Client: An arginine stands out on the last helix of my target, a response regulator transcription factor from Microbacterium, and my starting nanobody is modelled against it.

The target sequence is: MGASSPMIAVVIDDDAAERSSVIEVLARAGLAVHSVSPATAVESVRRYSPVVTVLSIDIPDIPDTDGFEIARRIRAESATYLVVLSTRSAQSDVILGYQSGADCYMTKPLRPLELRARVEAMLRRARRS

The starting nanobody is: QVQLQESGGGLVQPGGSLRLSCAASGRTSGIFAVSWFRQAPGKEREFVATADWDGGETFYADSVQGRFTVSRDNAKNTVYLQMNSLKPEDTAVYYCAIKGFDPSGTPARYWGQGTQVTVSS

Structure prediction before any mutation:
């Protein structure tokens, strides 16, 4: 086995403050973080093969279903641990998130300690593989 | 390097029950999620349920909520789908899918070969 490379995370989040919080959590977990736009999200996941992807589905000026469609397209290309962030907390929206491929659905406002705990638990599994 | 074997399908009358099994073998230490999907003739594969491999919350498609239940037997590395109050619309090939990390730490998804469920009067 060669020397380990840093594991990669991809973040898709148009809210600058929230994006910065997500990046900080992932970087503190030891991940190399790539923040990308919704338009390049699927290509970036394909390119980087991230262990974790964080996707905010609250995309301005785009119908709500486009965020879930991005999740579906990501899942079609990758088994990444997919965290969906959303302001939408109705049970039907949460189910749609998981139906679209999410492994974790987190309602906003972002709770950085919860995200950290979920990501670190998942990384322990990746390192044990 | 993970192998999946689904079983438990069959023919059942409307209102009946079946329990599907998905047994995982090989390298199971990296698995973090299990999902059930189904595919009816002429239709796209449809999400049924997903659950954390080690427990936690299980999420169901609206069409099966309250009728289907996922459970797990850790000693056997087997996940079950209990299907109650079956309807003709539940007729499909059912697949389990497992997500985990391969030995290099890369995320991977593995599919079983499927088991047929037929609900007819």

Consultant: That is Arg125, numbering each chain sequentially, with no antibody scheme. In the model it meets the binder's CDR1 and CDR2. The binder's Phe47, Thr50 and Phe59 lie against the target's Tyr98, while CDR3 covers its Val51, Ala79, Thr80, Met122 and Ala126. All structures and outcomes here are computed, and no experiment confirms them.

Client: What does D54F in the binder's CDR2 do?

Consultant: The calculation strongly disfavors it. The binder's Asp54 forms a salt bridge with the target's Arg125, and with phenylalanine there the complex cannot be placed reliably. A bulky, neutral ring probably makes a poor substitute for a carboxylate beside that positive charge. We keep the starting design.

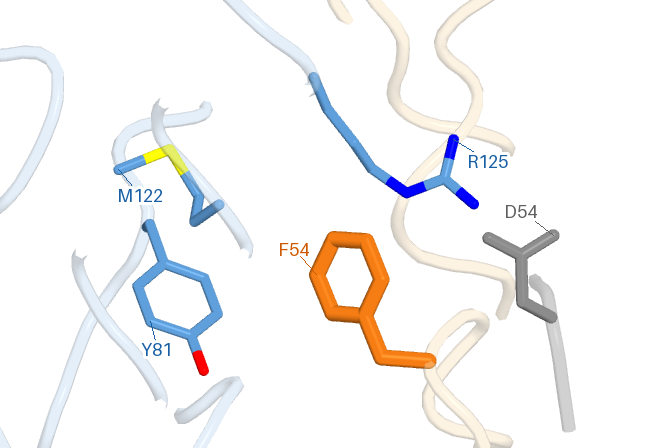
D54F laid onto the earlier design's pose near the target's Tyr81, Met122 and Arg125, with the old side chain gray, the new one orange and target residues blue. Dashes in these pictures mark polar contacts in a single prediction; the text counts only contacts that most of the models share.

Client: And A33L, in CDR1?

Consultant: This mutant is strongly favored and becomes the best design so far. Alanine only grazes the target's Asp103, whereas leucine rests against it. Elsewhere, the binder's Phe32 gains contact with the target's Arg125, and framework residues Arg45 and Phe47 gain backbone hydrogen bonds to the target's Gln99. The longer side chain may fill a gap and help seat the whole nanobody.

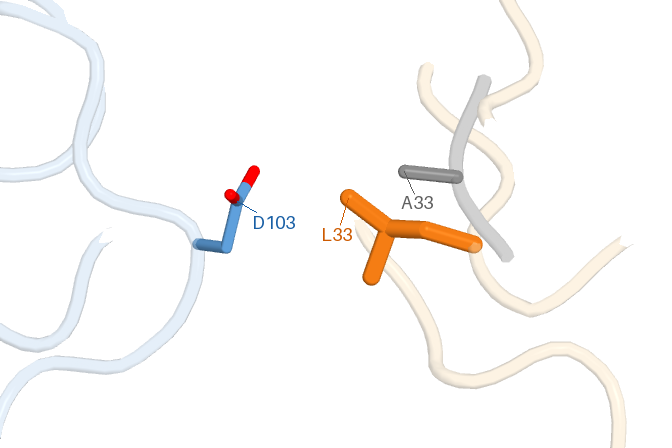
A33L beside the target's Asp103.

Client: Keeping Leu33, what about G30D in CDR1 with K99Y in CDR3?

Consultant: The pair is disfavored, so neither swap stays. Like the glycine before it, the binder's Asp30 only brushes the target's Arg125 and Ser129; it nears Arg128 too, but forms no salt bridge. Tyr99 gives up the lysine's salt bridge to the target's Asp103 and lies along Ala79, Thr80 and Tyr81, hydrogen bonding to the backbone of Val51 and Tyr81. This mutant alone cannot tell us which swap is costly.

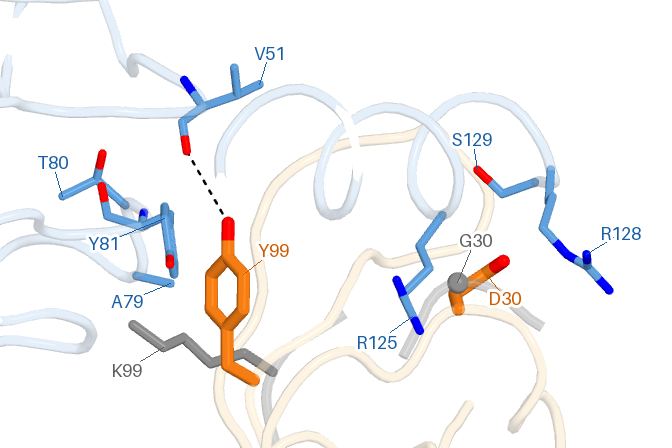
K99Y and G30D with the target's Val51, Ala79, Thr80, Tyr81, Arg125, Arg128 and Ser129.

Client: Then how does K99Y fare alone?

Consultant: The calculation has no real preference, and Lys99 stays. Lysine pairs with the target's Asp103 and hydrogen bonds to the backbone of Ala79 and Thr80, but sits near the like charge of Arg75. Tyrosine instead bonds to the backbone of Val51 and contacts Ala79, Thr80, Tyr81 and Met122, while the binder's Arg109 takes over the salt bridge. It looks like an even trade, which points to Asp30 as the liability in the previous pair.

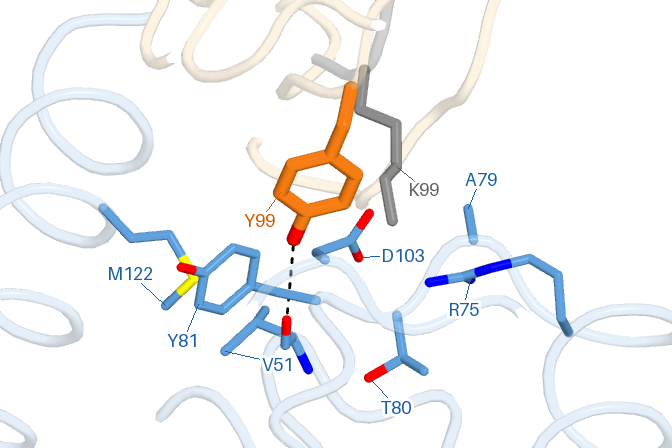
K99Y among the target's Val51, Arg75, Ala79, Thr80, Tyr81, Asp103 and Met122.

Client: Suppose CDR3 takes F101N and P107L together.

Consultant: That is heavily disfavored, and we keep neither. The binder's Phe101 lies on the target's Val51, Met122 and Ala126, and Pro107 on Val51, Ala79 and Thr80. The mutant has no dependable pose. A small amide probably suits this nonpolar patch poorly, and losing proline may loosen the loop, but the effects cannot be separated.

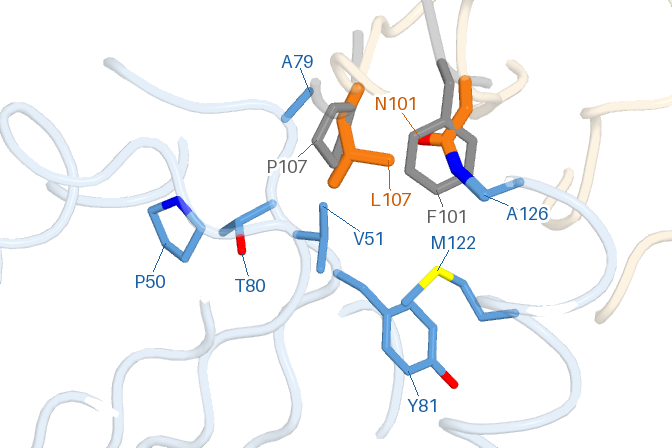
P107L and F101N near the target's Val51, Ala79, Thr80, Met122 and Ala126.

Client: What happens with F32Y and L33A in CDR1?

Consultant: The calculation comes down hard against them, so both are dropped. The binder's Phe32 sits against the target's Tyr81, Met122 and Arg125, and Leu33 against Asp103; after the swaps, no trustworthy arrangement emerges. Returning to alanine undoes the earlier gain. Since the starting design has a pose even with Ala33, the added hydroxyl at 32 may also be unwelcome, though it is not tested alone.

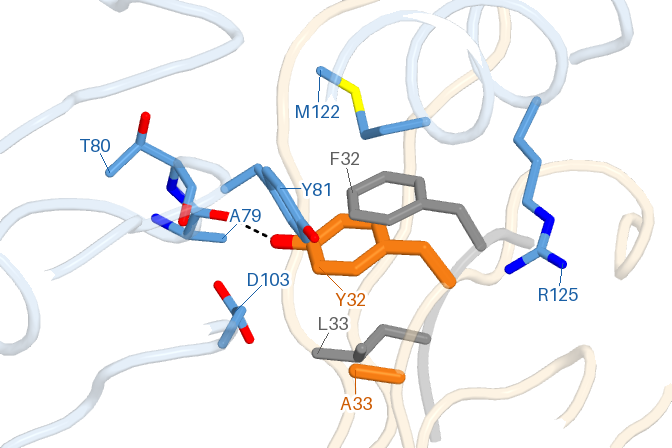
F32Y and L33A near the target's Tyr81, Asp103, Met122 and Arg125.

Client: How about S29D in CDR1 with K99N?

Consultant: This mutant is disfavored, and the best design so far stands. Asp29, like the serine, only skims the target's Arg125, Arg128 and Ser129. Asn99 hardly reaches Arg75, Ala79 or Asp103, and the lysine's salt bridge and hydrogen bonds are gone. Asparagine may be too short to replace them as tyrosine does, although Asp29 could share the blame.

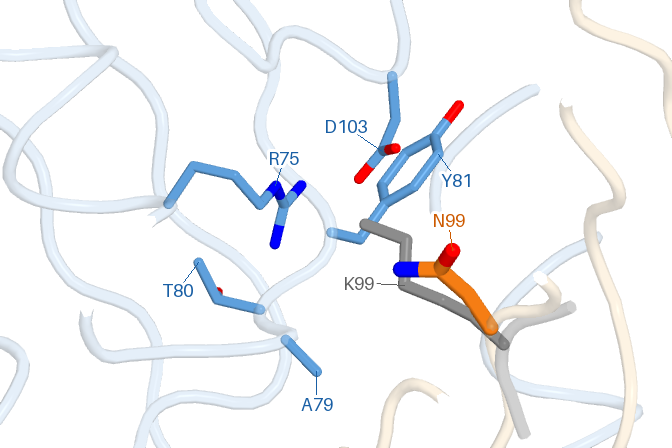
K99N with the target's Arg75, Ala79, Thr80, Tyr81 and Asp103.

Client: And G30S combined with S104R in CDR3?

Consultant: The calculation favors this pair, making it the best design so far. The binder's Ser30 settles against the target's Ser129, which glycine hardly meets. Position 104 makes no lasting contact as either serine or arginine. Elsewhere, the binder's Asp52 gains a salt bridge to the target's Arg118, while Asp54 and Lys99 lose some packing. Ser30 offers the more visible explanation, but an indirect effect of Arg104 is possible.

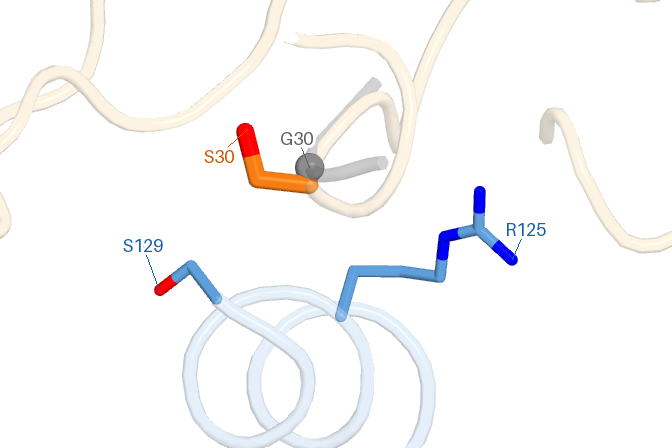
G30S beside the target's Arg125 and Ser129.

Client: On that background, what do F59M in CDR2 and G105L in CDR3 give?

Consultant: A favored mutant, which takes over as the best design so far. Met59 keeps the phenylalanine's contacts with the target's Val94 and Tyr98 but leaves Ile95, which the binder's Phe47 now reaches. Leu105 leans on the target's Ala126, whereas glycine only grazes Met7 and Val51. Both put nonpolar side chains on nonpolar surface, so either could be helping.

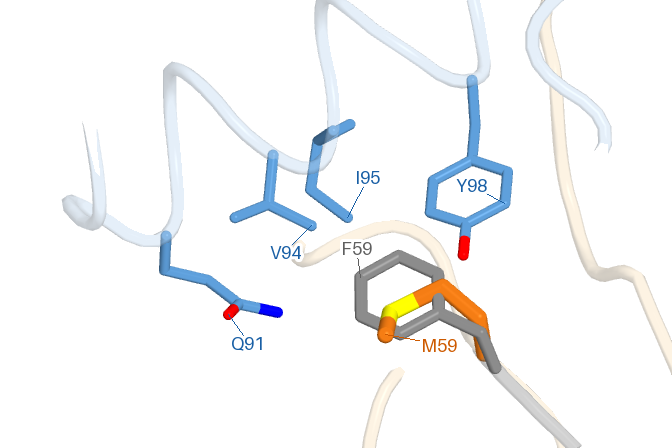
F59M against the target's Gln91, Val94, Ile95 and Tyr98.

Client: What about T50I in CDR2?

Consultant: It is neither favored nor disfavored, so Thr50 remains. Isoleucine keeps the contact with the target's Tyr98 and adds Asp103, while the binder's Phe101 loses touch with the target's Arg125. Either branched side chain seems to fit, and the threonine hydroxyl appears dispensable.

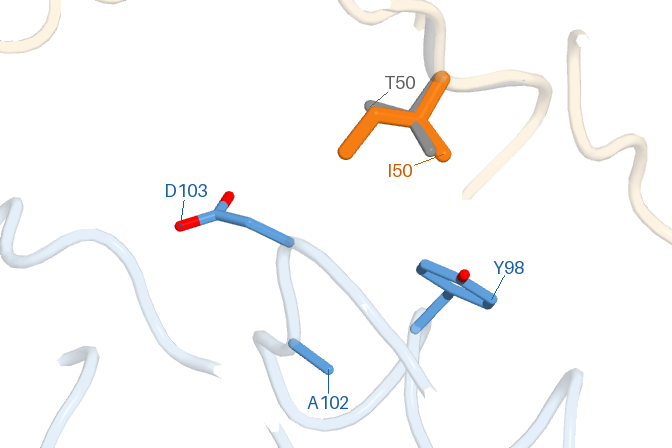
T50I near the target's Tyr98, Ala102 and Asp103.

Client: What if M59F restores the ring, with Leu105 left in place?

Consultant: That reversal is disfavored, and we retain Met59. Phenylalanine touches more of the target, adding Gln91 and Ile95 to Val94 and Tyr98. Yet the binder's Phe47 loses the target's Ile95, and Phe101 loses Arg125. Flexible methionine may let its neighbors sit better than a rigid ring does. This single swap supports a real contribution from Met59 to the earlier gain.

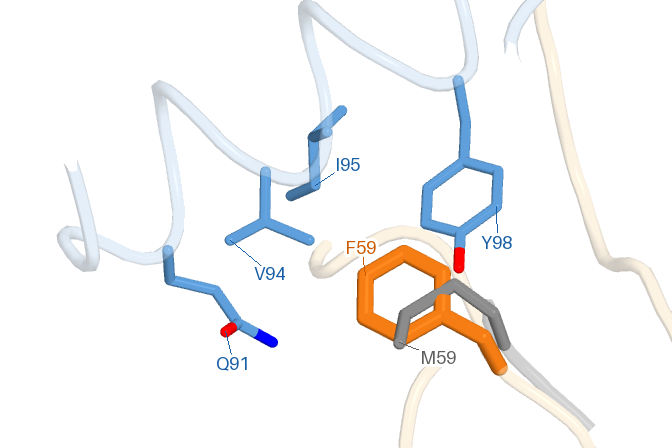
M59F against the target's Gln91, Val94, Ile95 and Tyr98.

Client: How does K99G come out?

Consultant: Strongly disfavored by the calculation, so lysine stays. Glycine has no side chain to reach the target's Asp103 or the backbone of Ala79 and Thr80, and the predicted pose becomes unreliable. Removing the positive charge near Arg75 evidently does not compensate. Taken with tyrosine and asparagine, this suggests the position needs a long side chain with a polar tip.

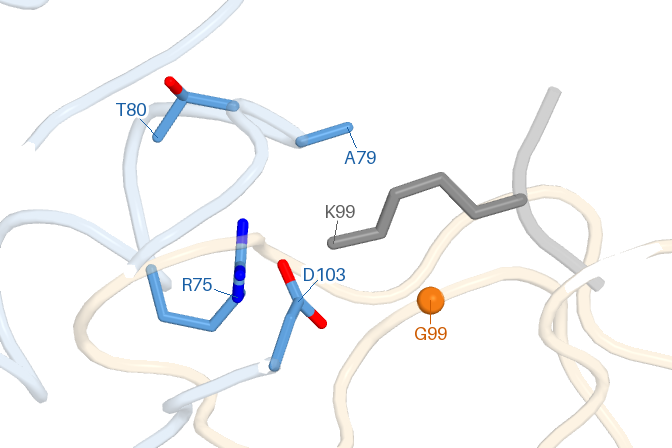
K99G laid onto the earlier design's pose near the target's Arg75, Ala79, Thr80 and Asp103.

Client: And F101W together with L105G?

Consultant: The calculation rates that about level with the best design so far, which we keep. Trp101 preserves the phenylalanine's contacts with the target's Val51, Met122, Arg125 and Ala126, adds Met7 and Leu123, and hydrogen bonds to the backbone of Met122. Gly105 gives up the leucine's contact with Ala126. The larger ring may offset the lost leucine, or both swaps may matter little.

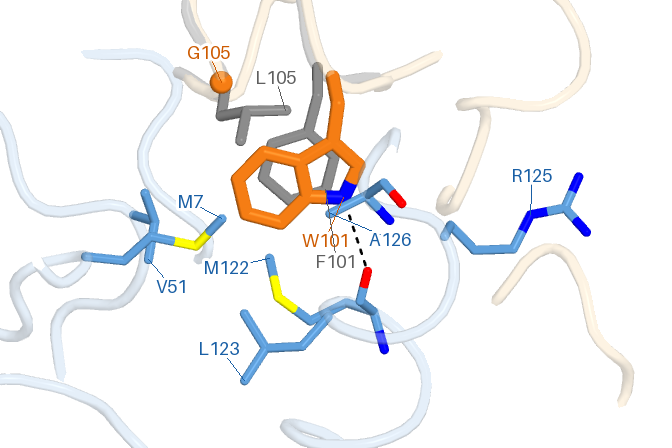
F101W and L105G with the target's Met7, Val51, Met122, Leu123, Arg125 and Ala126.

Client: What does P103S do in the binder's CDR3?

Consultant: The prediction is essentially unchanged, and proline stays. Neither residue keeps any regular contact with the target, and the loop apparently tolerates losing this proline's rigidity.

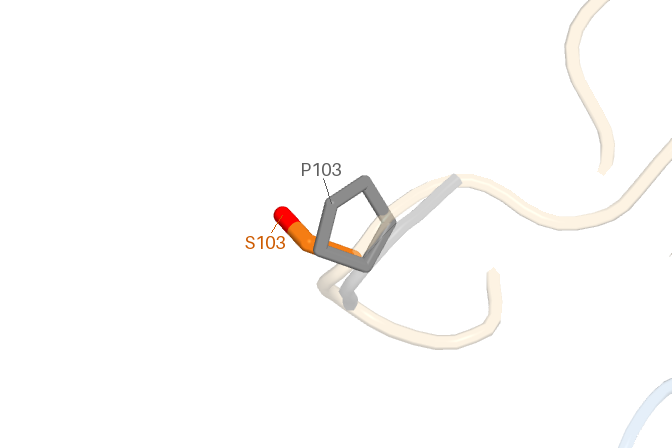
P103S, with no target residue close enough to be drawn.

Client: And T28A in CDR1?

Consultant: The calculation is indifferent, so Thr28 is retained. Threonine and alanine both make only fleeting contact with the target's Arg125. The binder's Asp52 gains a hydrogen bond to the target's Tyr81, without a clear predicted benefit.

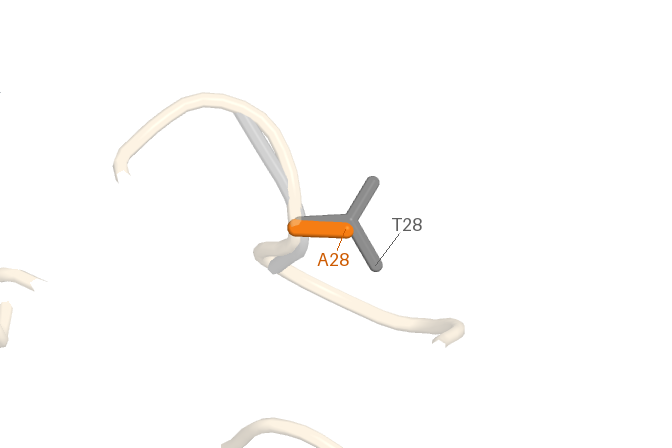
T28A, with no target residue near enough to be shown.

Client: Which design is best overall?

Consultant: The one carrying G30S, A33L, F59M, S104R and G105L. The calculation strongly favors it over the start and is confident in its predicted interface.

Its sequence is: QVQLQESGGGLVQPGGSLRLSCAASGRTSSIFLVSWFRQAPGKEREFVATADWDGGETMYADSVQGRFTVSRDNAKNTVYLQMNSLKPEDTAVYYCAIKGFDPRLTPARYWGQGTQVTVSS

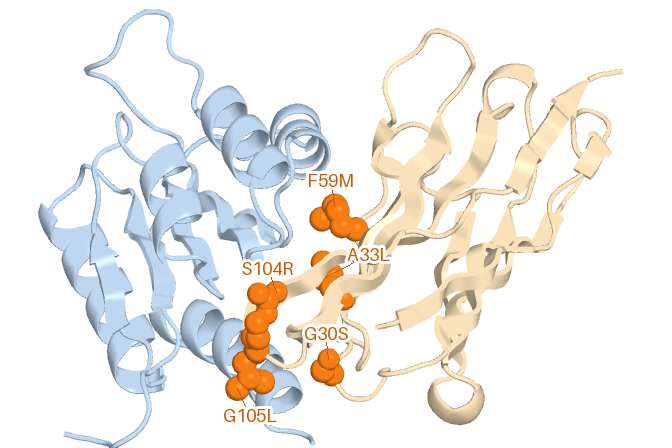
The whole final complex, with the target pale blue, the binder pale orange and side chains that differ from the start as orange spheres.

Client: So what does this target want from a binder?

Consultant: The predictions favor an acidic residue at binder position 54, facing the target's Arg125, which also takes backbone hydrogen bonds from CDR1. They favor leucine over alanine at 33, against the target's Asp103, and a long, polar-tipped side chain at 99, lysine or tyrosine, to reach the target's backbone around Ala79 or Val51.

The best models cover the target's Val51, Tyr81, Met122 and Ala126 with phenylalanine at 32, an aromatic ring at 101 and proline at 107. Along the target's Val94 to Gln99, they use Phe47, threonine or isoleucine at 50, and methionine in preference to phenylalanine at 59. Ser30, Arg104 and Leu105 belong to favored pairs, without individual proof, while binder positions 28 and 103 look tolerant.

The predictions argue against phenylalanine at 54, glycine at 99, and the pairs F101N with P107L and F32Y with L33A. They also give no support to adding aspartate at 29 or 30 just because target arginines are near, or to assuming that more contact means a better fit.